# Shaping an antibody against a helical Streptomyces protein

Our target is a DUF3072 domain-containing protein from Streptomyces: MGAPVPAKPEPTLTASEKAKAAWLIARMGKRAIAGPDVYQEDLEKKLDRLMETARKREAKAKTPR

Our starting binder is an antibody Fv: VH: EVQLVQSGAEVKKPGESLKISCKGSGYTSTYDVIGWVRQMPGKGLEWMGIIYPGLDFPRYSPSFQGQVTISADKSISTAYLQWSSLKASDTAMYYCARQDLSRYTITLFDYWGQGTLVTVSS VL: QSVLTQPPSVSGAPGQRVTISCTGSSSNNFGSDYVHWYQQLPGTAPKLLIYGNNKRPSGVPDRFSGSKSGTSASLAITGLQSEDEADYYCQSFLDSFTDAVFGGGTKLTVL

This is the structural model for those sequences.
Amino acid sequence: MGAPVPAKPEPTLTASEKAKAAWLIARMGKRAIAGPDVYQEDLEKKLDRLMETARKREAKAKTPR
Amino acid sequence: EVQLVQSGAEVKKPGESLKISCKGSGYTSTYDVIGWVRQMPGKGLEWMGIIYPGLDFPRYSPSFQGQVTISADKSISTAYLQWSSLKASDTAMYYCARQDLSRYTITLFDYWGQGTLVTVSS
Amino acid sequence: QSVLTQPPSVSGAPGQRVTISCTGSSSNNFGSDYVHWYQQLPGTAPKLLIYGNNKRPSGVPDRFSGSKSGTSASLAITGLQSEDEADYYCQSFLDSFTDAVFGGGTKLTVL
């Protein structure tokens, strides 16, 4: 069992990014009331892109290694 | 299998600080939402606010903004409700409740803690 | 007061049907949002009873049912039992998905 070292540490989000992420999560929750098979991929992709943008910003601000 | 276990009952005096906890078990989703609900003696349920622990992002009902602090430590699956200076009017039962956002099973406030009774009196 | 209005109390005899209403204010358009219902037995935490207007979680008997039309939602309980004596709350969201609001609650008395 590998060490529980974060392979992708959670990025620090701006206040605006936090609000957008919360909105996306809430919207996914509302859709899911209709059933477990509802389409979520568009919202999931938006959230993934938001997180990846924040990761790239942090990676540029830090000295790798 | 999801459980929310709240910290034990508290008896406090006005002006004291307090931090109560809500520890989840059996969940690992970073998209979970933990809410706090107050019930004053003999009264109905009042939504106080929520936190997205994965975002460290609390949101408050207007009635409770500035009155309490909602926080979380996602590394131990625990949410907190905190007062810097308690008032007698803070005497109430406090529940935490959770939405588990999973691909196959979603409901809002489908898991509730057992409640933490807070009594504030001189 | 509460954005969602419930009667303070209702009553029924064992075996009968009761309904509990939940009405949104016209200034908060309740008609496009879901309503959820919670049961709170004396001395216990609330329990989700109905979600998404009319869906029952696993373990909730089908004698509990919900409906919604426009700004009004209703919880129906058929085959009333003494164990149904509890407080019942409707819940929805204000204009965002994160701002929950509860109705004032309805005490059900079984006669």
């Amino acid at each position: 069992m590998g060490a529980p070292v974060p392979a992708k540490p959670e990025p620090t989000l701006t206040a605006s990014e936090k609000a957008k992420a919360a909105w996306l999560i809430a919207r996914m929750g509302k859709r899911a009331i209709a059933g477990p098979d509802v389409y979520q991929e568009d919202l999931e992709k938006k959230l993934d892109r938001l997180m990846e943008t924040a990761r790239k910003r942090e990676a540029k601000a830090k000295t790798p290694r | 299998e999801v459980q929310l276990v709240q910290s034990g009952a508290e008896v406090k005096k006005p002006g004291e600080s307090l931090k109560i906890s809500c520890k989840g078990s059996g969940y690992t989703s970073t998209y979970d939402v933990i809410g706090w609900v107050r019930q004053m003696p003999g009264k109905g349920l009042e939504w106080m606010g929520i936190i997205y622990p994965g975002l460290d992002f609390p949101r408050y009902s207007p009635s409770f903004q500035g009155q309490v602090t909602i926080s979380a430590d996602k590394s131990i699956s625990t949410a907190y409700l905190q007062w810097s200076s308690l008032k007698a009017s803070d005497t109430a039962m406090y529940y935490c409740a959770r939405q588990d956002l999973s691909r196959y099973t979603i409901t809002l406030f489908d898991y509730w803690g057992q409640g933490t009774l807070v009594t504030v009196s001189s | 007061q509460s954005v969602l209005t419930q009667p303070p109390s209702v009553s029924g005899a064992p075996g009968q049907r009761v309904t509990i209403s939940c009405t949104g204010s016209s200034s908060n358009n309740f008609g496009s949002d879901y309503v959820h219902w919670y049961q709170q037995l004396p001395g216990t935490a609330p329990k989700l009873l109905i979600y998404g207007n009319n869906k029952r979680p696993s373990g909730v008997p089908d004698r509990f049912s919900g409906s919604k039309s426009g700004t009004s939602a209703s919880l129906a309980i058929t085959g009333l039992q003494s164990e149904d004596e509890a407080d019942y709350y409707c819940q929805s969201f204000l204009d965002s998905f994160t701002d929950a609001v509860f109705g004032g609650g309805t005490k059900l008395t079984v006669l």

Heavy-chain residues carry H:, light-chain residues L:, and target residues no prefix. Numbering is sequential along each chain. Every structure and outcome here reflects a computed view of the interface, not an experiment.

The site is largely helical. H:Tyr52, H:Leu55 and H:Phe57 in CDR-H2 cover Lys18, Ala19, Ala21, Ala22 and Ile25, while H:Tyr31 meets Ile25 and Leu47. L:Phe97 rests on Ala26, Arg27 and Lys30, and L:Tyr34 on Lys30 and Ile33. Salt bridges join L:Asp33 to Lys30 and H:Lys74 to Glu10.

We compare each trial with the template, the best design so far.

## Trial 1

H:Tyr52→Ile / H:Phe57→Glu / H:Leu108→Tyr / L:Phe97→Tyr is predicted to be severely damaging. Three aromatic contacts change together, and no reliable pose emerges. Glutamate may be ill suited to covering Ala19 and Ala22, since burying a charge is costly, but we cannot single it out. The starting design remains the template.

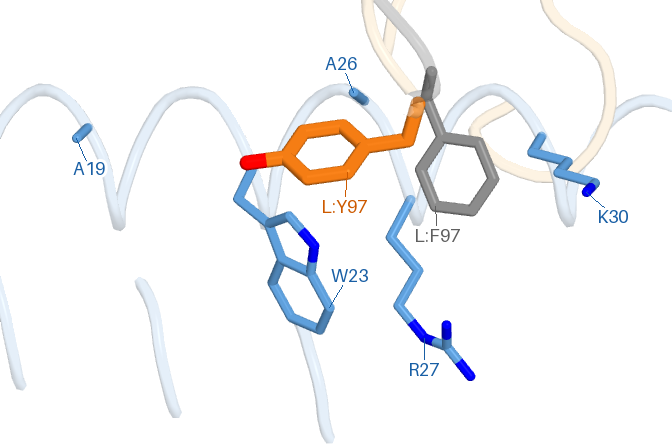
L:Phe97→Tyr is overlaid on the earlier pose near Trp23, Ala26, Arg27 and Lys30, with the old side chain gray, the new orange and target residues blue. In every panel, a dashed line is a polar contact in that particular model; the text counts only contacts that most of the models share.

## Trial 2

With H:Phe57→Met / H:Tyr104→Pro / L:Tyr34→Phe / L:Gly52→Asp, the modelled interface deteriorates sharply. The variant's placement is uncertain, so we reason from the template. The ring over Lys18, Ala19 and Ala22 disappears, and a charge arrives where glycine grazes nonpolar Ile33. Either could hurt, and proline might also distort CDR-H3.

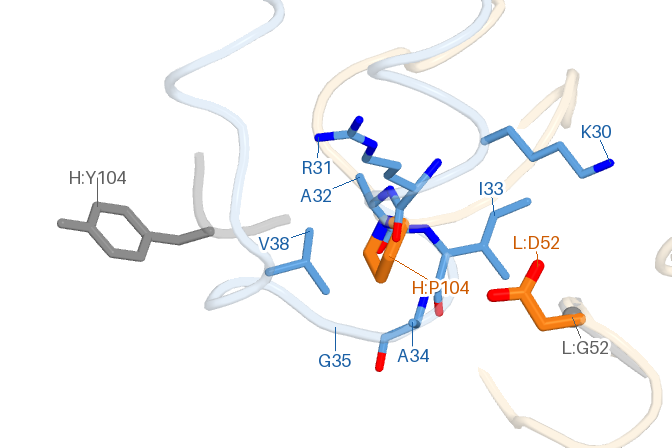
H:Tyr104→Pro / L:Gly52→Asp is overlaid on the earlier pose beside Ala32, Ile33 and Ala34.

## Trial 3

H:Val33→Ile / H:Thr105→Ile is predicted to be damaging. Neither original residue holds a consistent contact with the target, and the variant has no dependable pose, so the contacts leave this result unexplained.

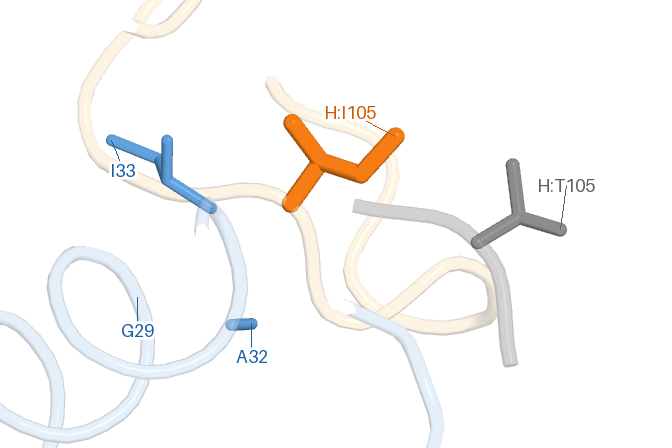
H:Thr105→Ile is superimposed on the earlier pose with Gly29, Ala32 and Ile33.

## Trial 4

After L:His36→Tyr / L:Tyr51→Leu / L:Gly52→Met / L:Lys55→Met, the modelled interface deteriorates greatly. All four original residues skim Ile33. Greasier neighbors might seem a natural match for isoleucine, yet the variant cannot be placed with confidence. Perhaps the larger side chains crowd this corner.

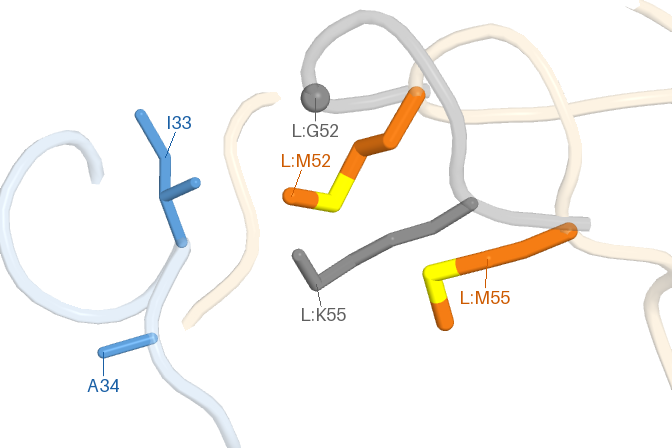
L:Lys55→Met / L:Gly52→Met appears with Ile33 and Ala34.

## Trial 5

H:Tyr52→Leu / L:Ala100→Leu is predicted to be highly damaging. In the template, the tyrosine lies against Ala22 and Ile25, while L:Ala100 has no regular target partner. Leucine may fit poorly at either position, but without a trustworthy pose we cannot tell which.

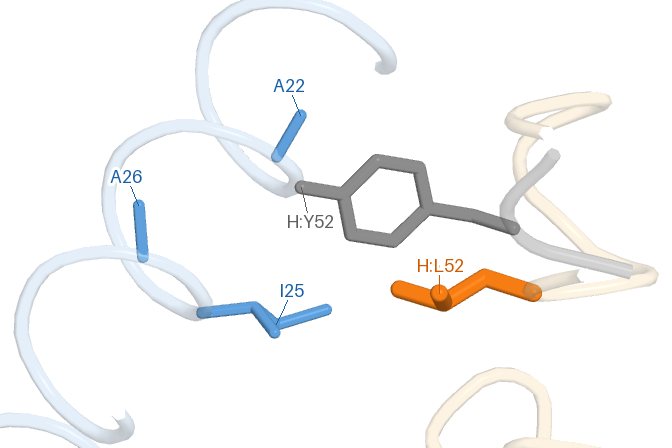
H:Tyr52→Leu is shown with Ala22, Ile25 and Ala26.

## Trial 6

With H:Tyr31→Ile / H:Phe57→Ile / L:Tyr51→Arg / L:Lys55→Tyr, the modelled interface deteriorates steeply. The heavy chain gives up one ring at Ile25 and Leu47 and another at Lys18, Ala19 and Ala22, while the light-chain swaps border Ile33. Branched isoleucine may substitute poorly for flat rings, though the new arrangement is unresolved.

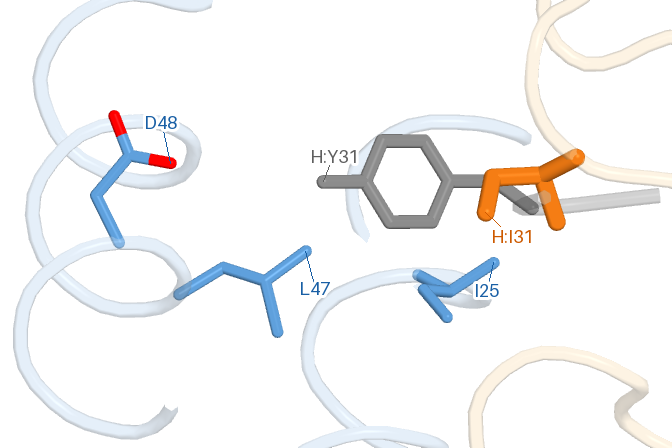
H:Tyr31→Ile is laid over the earlier pose near Ile25, Leu47 and Asp48.

## Trial 7

H:Tyr31→Arg / H:Leu55→Gly is predicted to be very damaging. Arginine brings charge to a position facing Ile25 and Leu47, and glycine removes the side chain covering Ala21 and Ala22. Lost hydrophobic packing is a plausible cause, although we have no firm pose to inspect.

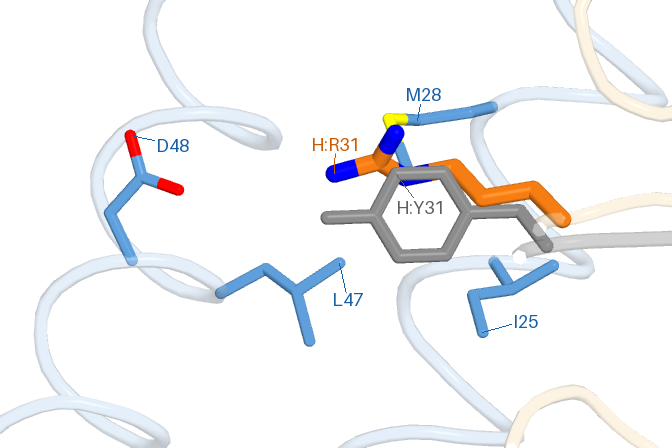
H:Tyr31→Arg is overlaid on the earlier pose among Ile25, Met28, Leu47 and Asp48.

## Trial 8

Under H:Leu101→Trp / H:Ile106→Phe / H:Leu108→Ile / L:Lys55→Met, the modelled interface deteriorates. The original contacts are faint: H:Ile106 brushes Gly29, and L:Lys55 brushes Ile33. The larger rings yield no convincing pose, and the cause is unclear. Our template is still the starting design.

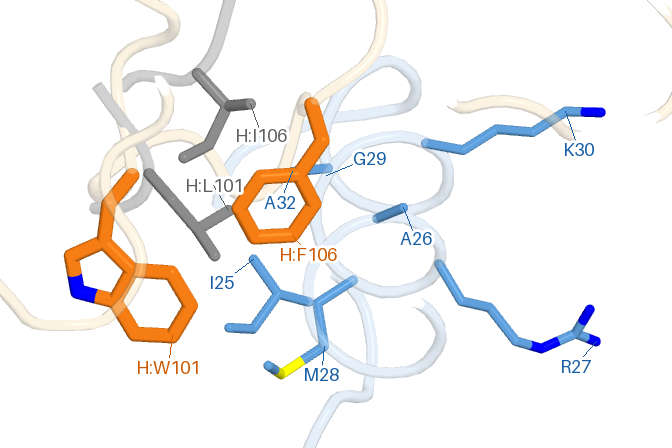
H:Ile106→Phe / H:Leu101→Trp is superimposed on the earlier pose near Ile25, Met28, Gly29 and Ala32.

## Trial 9

With H:Thr30→Arg / H:Tyr52→Asn, the modelled interface improves. In CDR-H1, threonine only grazes Glu10, whereas arginine lies along Leu47 and forms a salt bridge with Asp48. Its long aliphatic stem and charged tip suit that pair.

Asparagine barely reaches Ala22 and Ile25, where tyrosine packs. Elsewhere, H:Leu101 gains contact with Gly29, and the bridge from H:Lys74 to Glu10 disappears. Arginine's contacts may outweigh these losses, but the swaps are not tested separately. Both enter the template.

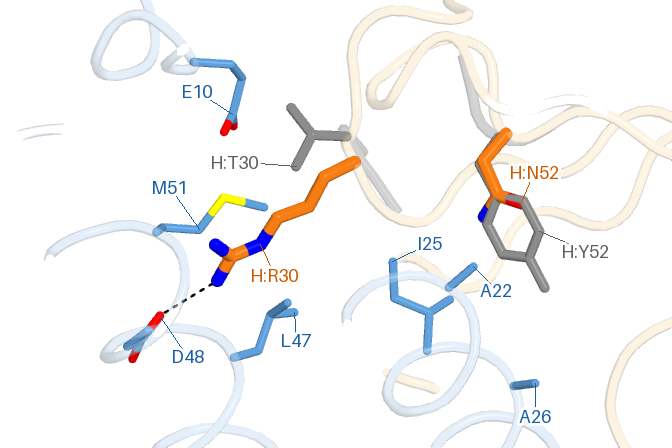
H:Thr30→Arg / H:Tyr52→Asn appears with Glu10, Ala22, Ile25, Leu47 and Asp48.

## Trial 10

H:Arg30→Ile / H:Tyr31→Phe / H:Phe57→Ala / L:Asp99→Asn is predicted to be severely damaging. We remove the partner of Asp48, the hydroxyl of a tyrosine now resting on Ile25 and Met28, and the ring covering Lys18, Ala19 and Ala22. With no reliable pose, any of these losses could be responsible. The template stands.

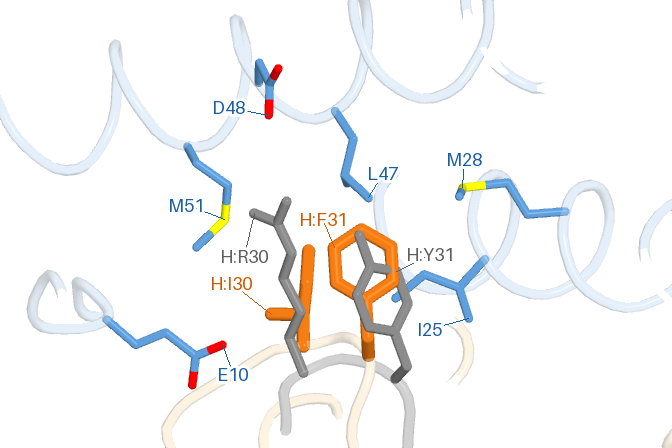
H:Arg30→Ile / H:Tyr31→Phe is shown with Ile25, Met28, Leu47 and Asp48.

## Trial 11

H:Arg30→Ile / H:Asn52→Tyr / H:Phe57→Tyr / H:Pro58→Thr is predicted to be advantageous. H:Ile30 trades Leu47 and Asp48 for hydrophobic contact with Ile25 and Met51. The restored H:Tyr52 packs against Ala22 and Ile25 and hydrogen-bonds to the Ala22 backbone. H:Tyr57 keeps phenylalanine's partners, while H:Thr58, like the proline, has no consistent target contact.

Nearby, H:Asp56 gains a salt bridge to Lys18, and H:Tyr31 loses Met28. Fuller coverage around Ile25, with added polar anchoring, plausibly explains the gain. All four swaps enter the template. Notice that H:Arg30→Ile also appears in trial 10: a group's outcome is no verdict on each member.

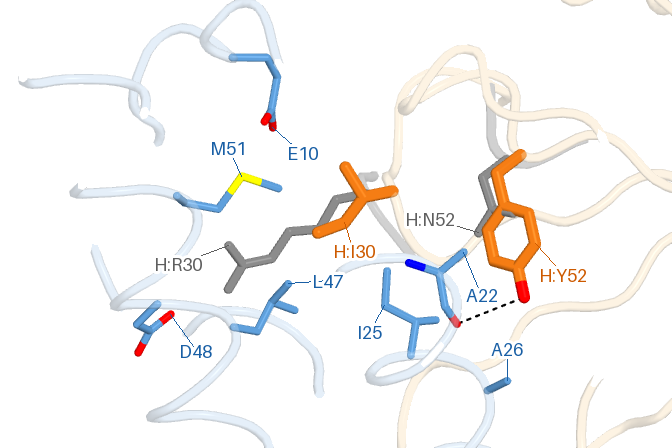
H:Arg30→Ile / H:Asn52→Tyr is drawn with Ala22, Ile25, Asp48 and Met51.

## Trial 12

After H:Ser102→Gly / L:Gly52→Leu, the modelled interface deteriorates sharply. Leucine does settle against Ile33, but H:Tyr52 loses its hydrogen bond, and both it and H:Leu101 lose their packing with Ile25. Added bulk may unseat those contacts, or H:Gly102, which like serine has no steady partner, may loosen CDR-H3. We keep the template.

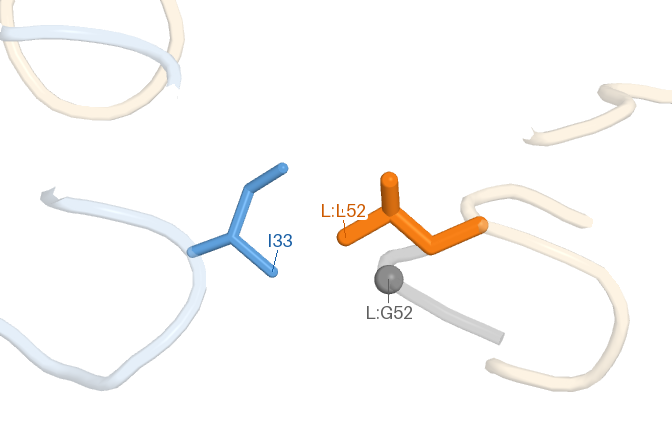
L:Gly52→Leu is shown beside Ile33.

## Trial 13

H:Asp56→Glu / H:Arg103→Lys is predicted to be tolerated, with essentially no change. In the template, H:Asp56 makes a backbone hydrogen bond and a salt bridge with Lys18, and H:Arg103 pairs with Glu44. The replacements merely brush Lys18 and Met1, respectively, and L:Phe97 loses contact with Trp23. The contacts don't explain why so little changes, though the bridges may be dispensable. Neither swap is kept.

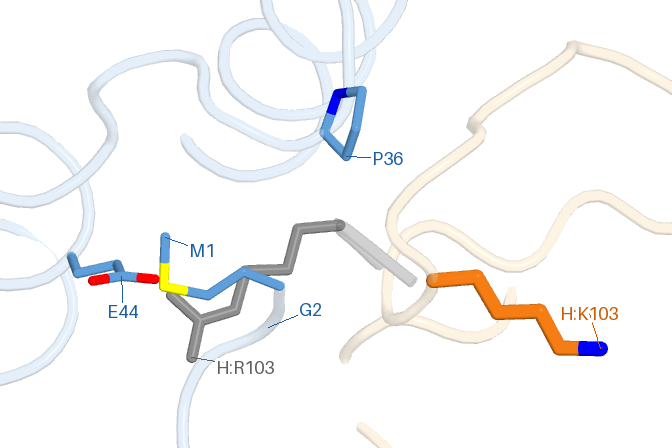
H:Arg103→Lys appears with Met1, Gly2, Pro36 and Glu44.

## Trial 14

With H:Ser102→Leu / H:Ile106→Trp, the modelled interface holds about level. Leucine finds no steady partner, and tryptophan rests on Gly29 where isoleucine meets Ala32. Contacts appear between H:Ile30 and Leu47, H:Tyr31 and Met28, and H:Tyr104 and Pro36, while L:Phe97 loses Arg27. Extra contact brings no clear predicted benefit, so the template stays.

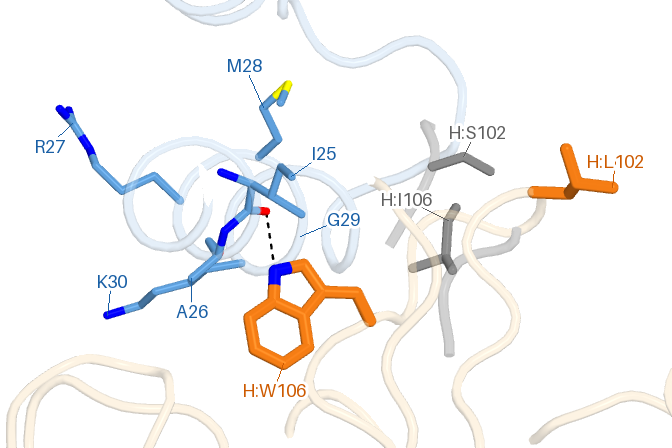
H:Ile106→Trp / H:Ser102→Leu is shown near Ile25, Met28 and Gly29, with the old binder laid onto the new pose.

## Trial 15

H:Arg103→Ile / L:Gly52→Met is predicted to be highly damaging. The Glu44 bridge goes, methionine finds no lasting contact, and the binder shifts. L:Tyr34 gains hydrogen bonds to the backbones of Ala32 and Ile33 but leaves Lys30. H:Tyr52 loses its hydrogen bond, and L:Lys55 loses Ile33.

Since trial 13 tolerates losing the same bridge, suspicion falls on replacing the glycine, though isoleucine may contribute. Neither swap is carried forward.

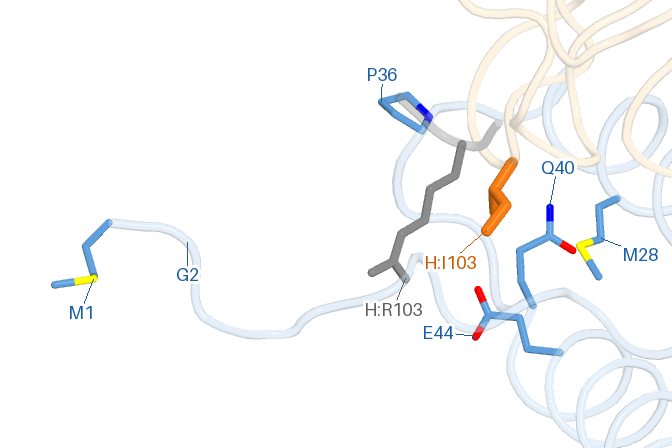
H:Arg103→Ile is drawn with Met28, Pro36, Gln40 and Glu44.

## Trial 16

With H:Tyr52→Phe / H:Phe109→Gly / L:Asp33→Ser / L:Ser96→Val, the modelled interface deteriorates greatly. Phenylalanine still covers Ala22 and Ile25 but lacks the hydrogen bond, and serine gives up the Lys30 salt bridge. L:Val96 exchanges a glancing touch on Lys30 for packing against Trp23, and the pose moves. The lost polar anchors may matter, as may internal support from H:Phe109, which has no steady target contact.

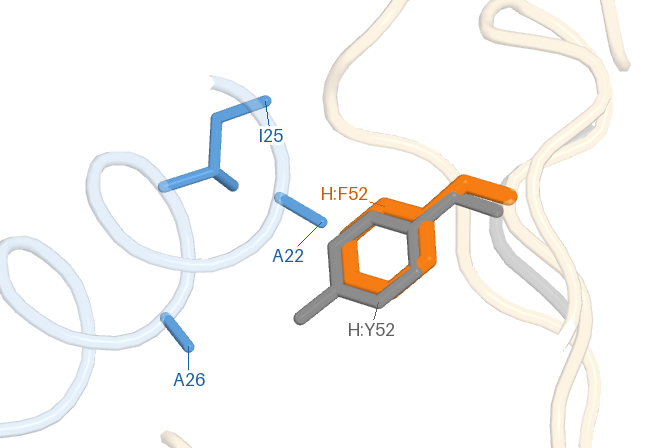
H:Tyr52→Phe is shown with Ala22, Ile25 and Ala26.

## What this target wants

The best design overall is the template from trial 11: VH: EVQLVQSGAEVKKPGESLKISCKGSGYTSIYDVIGWVRQMPGKGLEWMGIIYPGLDYTRYSPSFQGQVTISADKSISTAYLQWSSLKASDTAMYYCARQDLSRYTITLFDYWGQGTLVTVSS VL: QSVLTQPPSVSGAPGQRVTISCTGSSSNNFGSDYVHWYQQLPGTAPKLLIYGNNKRPSGVPDRFSGSKSGTSASLAITGLQSEDEADYYCQSFLDSFTDAVFGGGTKLTVL

It differs from the start by H:Thr30→Ile / H:Phe57→Tyr / H:Pro58→Thr. Its modelled interface is greatly improved over the start, and is predicted with moderate confidence.

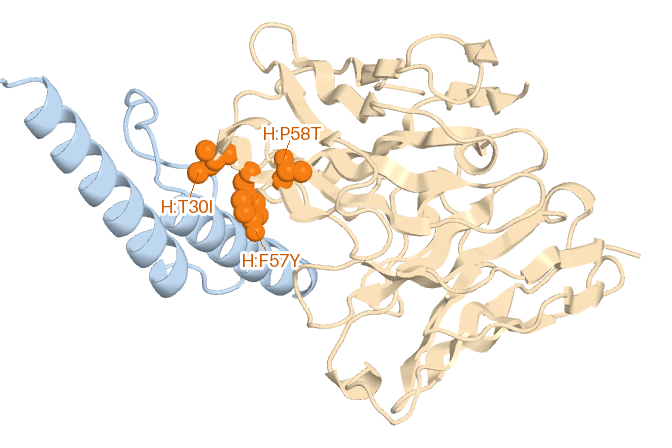
The final complex shows the target in pale blue and the binder in pale orange, with side chains that differ from the start as orange spheres.

The predictions favor hydrophobic and aromatic cover along the helical surface. H:Ile30, H:Tyr31 and H:Leu101 gather around Ile25, H:Leu55 covers Ala21 and Ala22, and H:Tyr52 combines packing with a hydrogen bond to the target backbone. At H:57 they favor tyrosine or phenylalanine over Lys18, Ala19 and Ala22.

On the light chain, they favor the rings of L:Tyr34 and L:Phe97 against Lys30, with acidic L:Asp33 meeting its charge. There is more latitude at H:102 and H:106, where larger hydrophobic residues are tolerated together, and at H:56 and H:103, where swaps that preserve charge are tolerated.

The predictions argue against nonaromatic residues at H:57, against replacing H:Tyr31, and against adding a side chain at L:Gly52 beside Ile33. Every variant making one of those changes fares far worse, although each carries other swaps too. What they favor is broad packing around Ala22 and Ile25, with room left beside Ile33.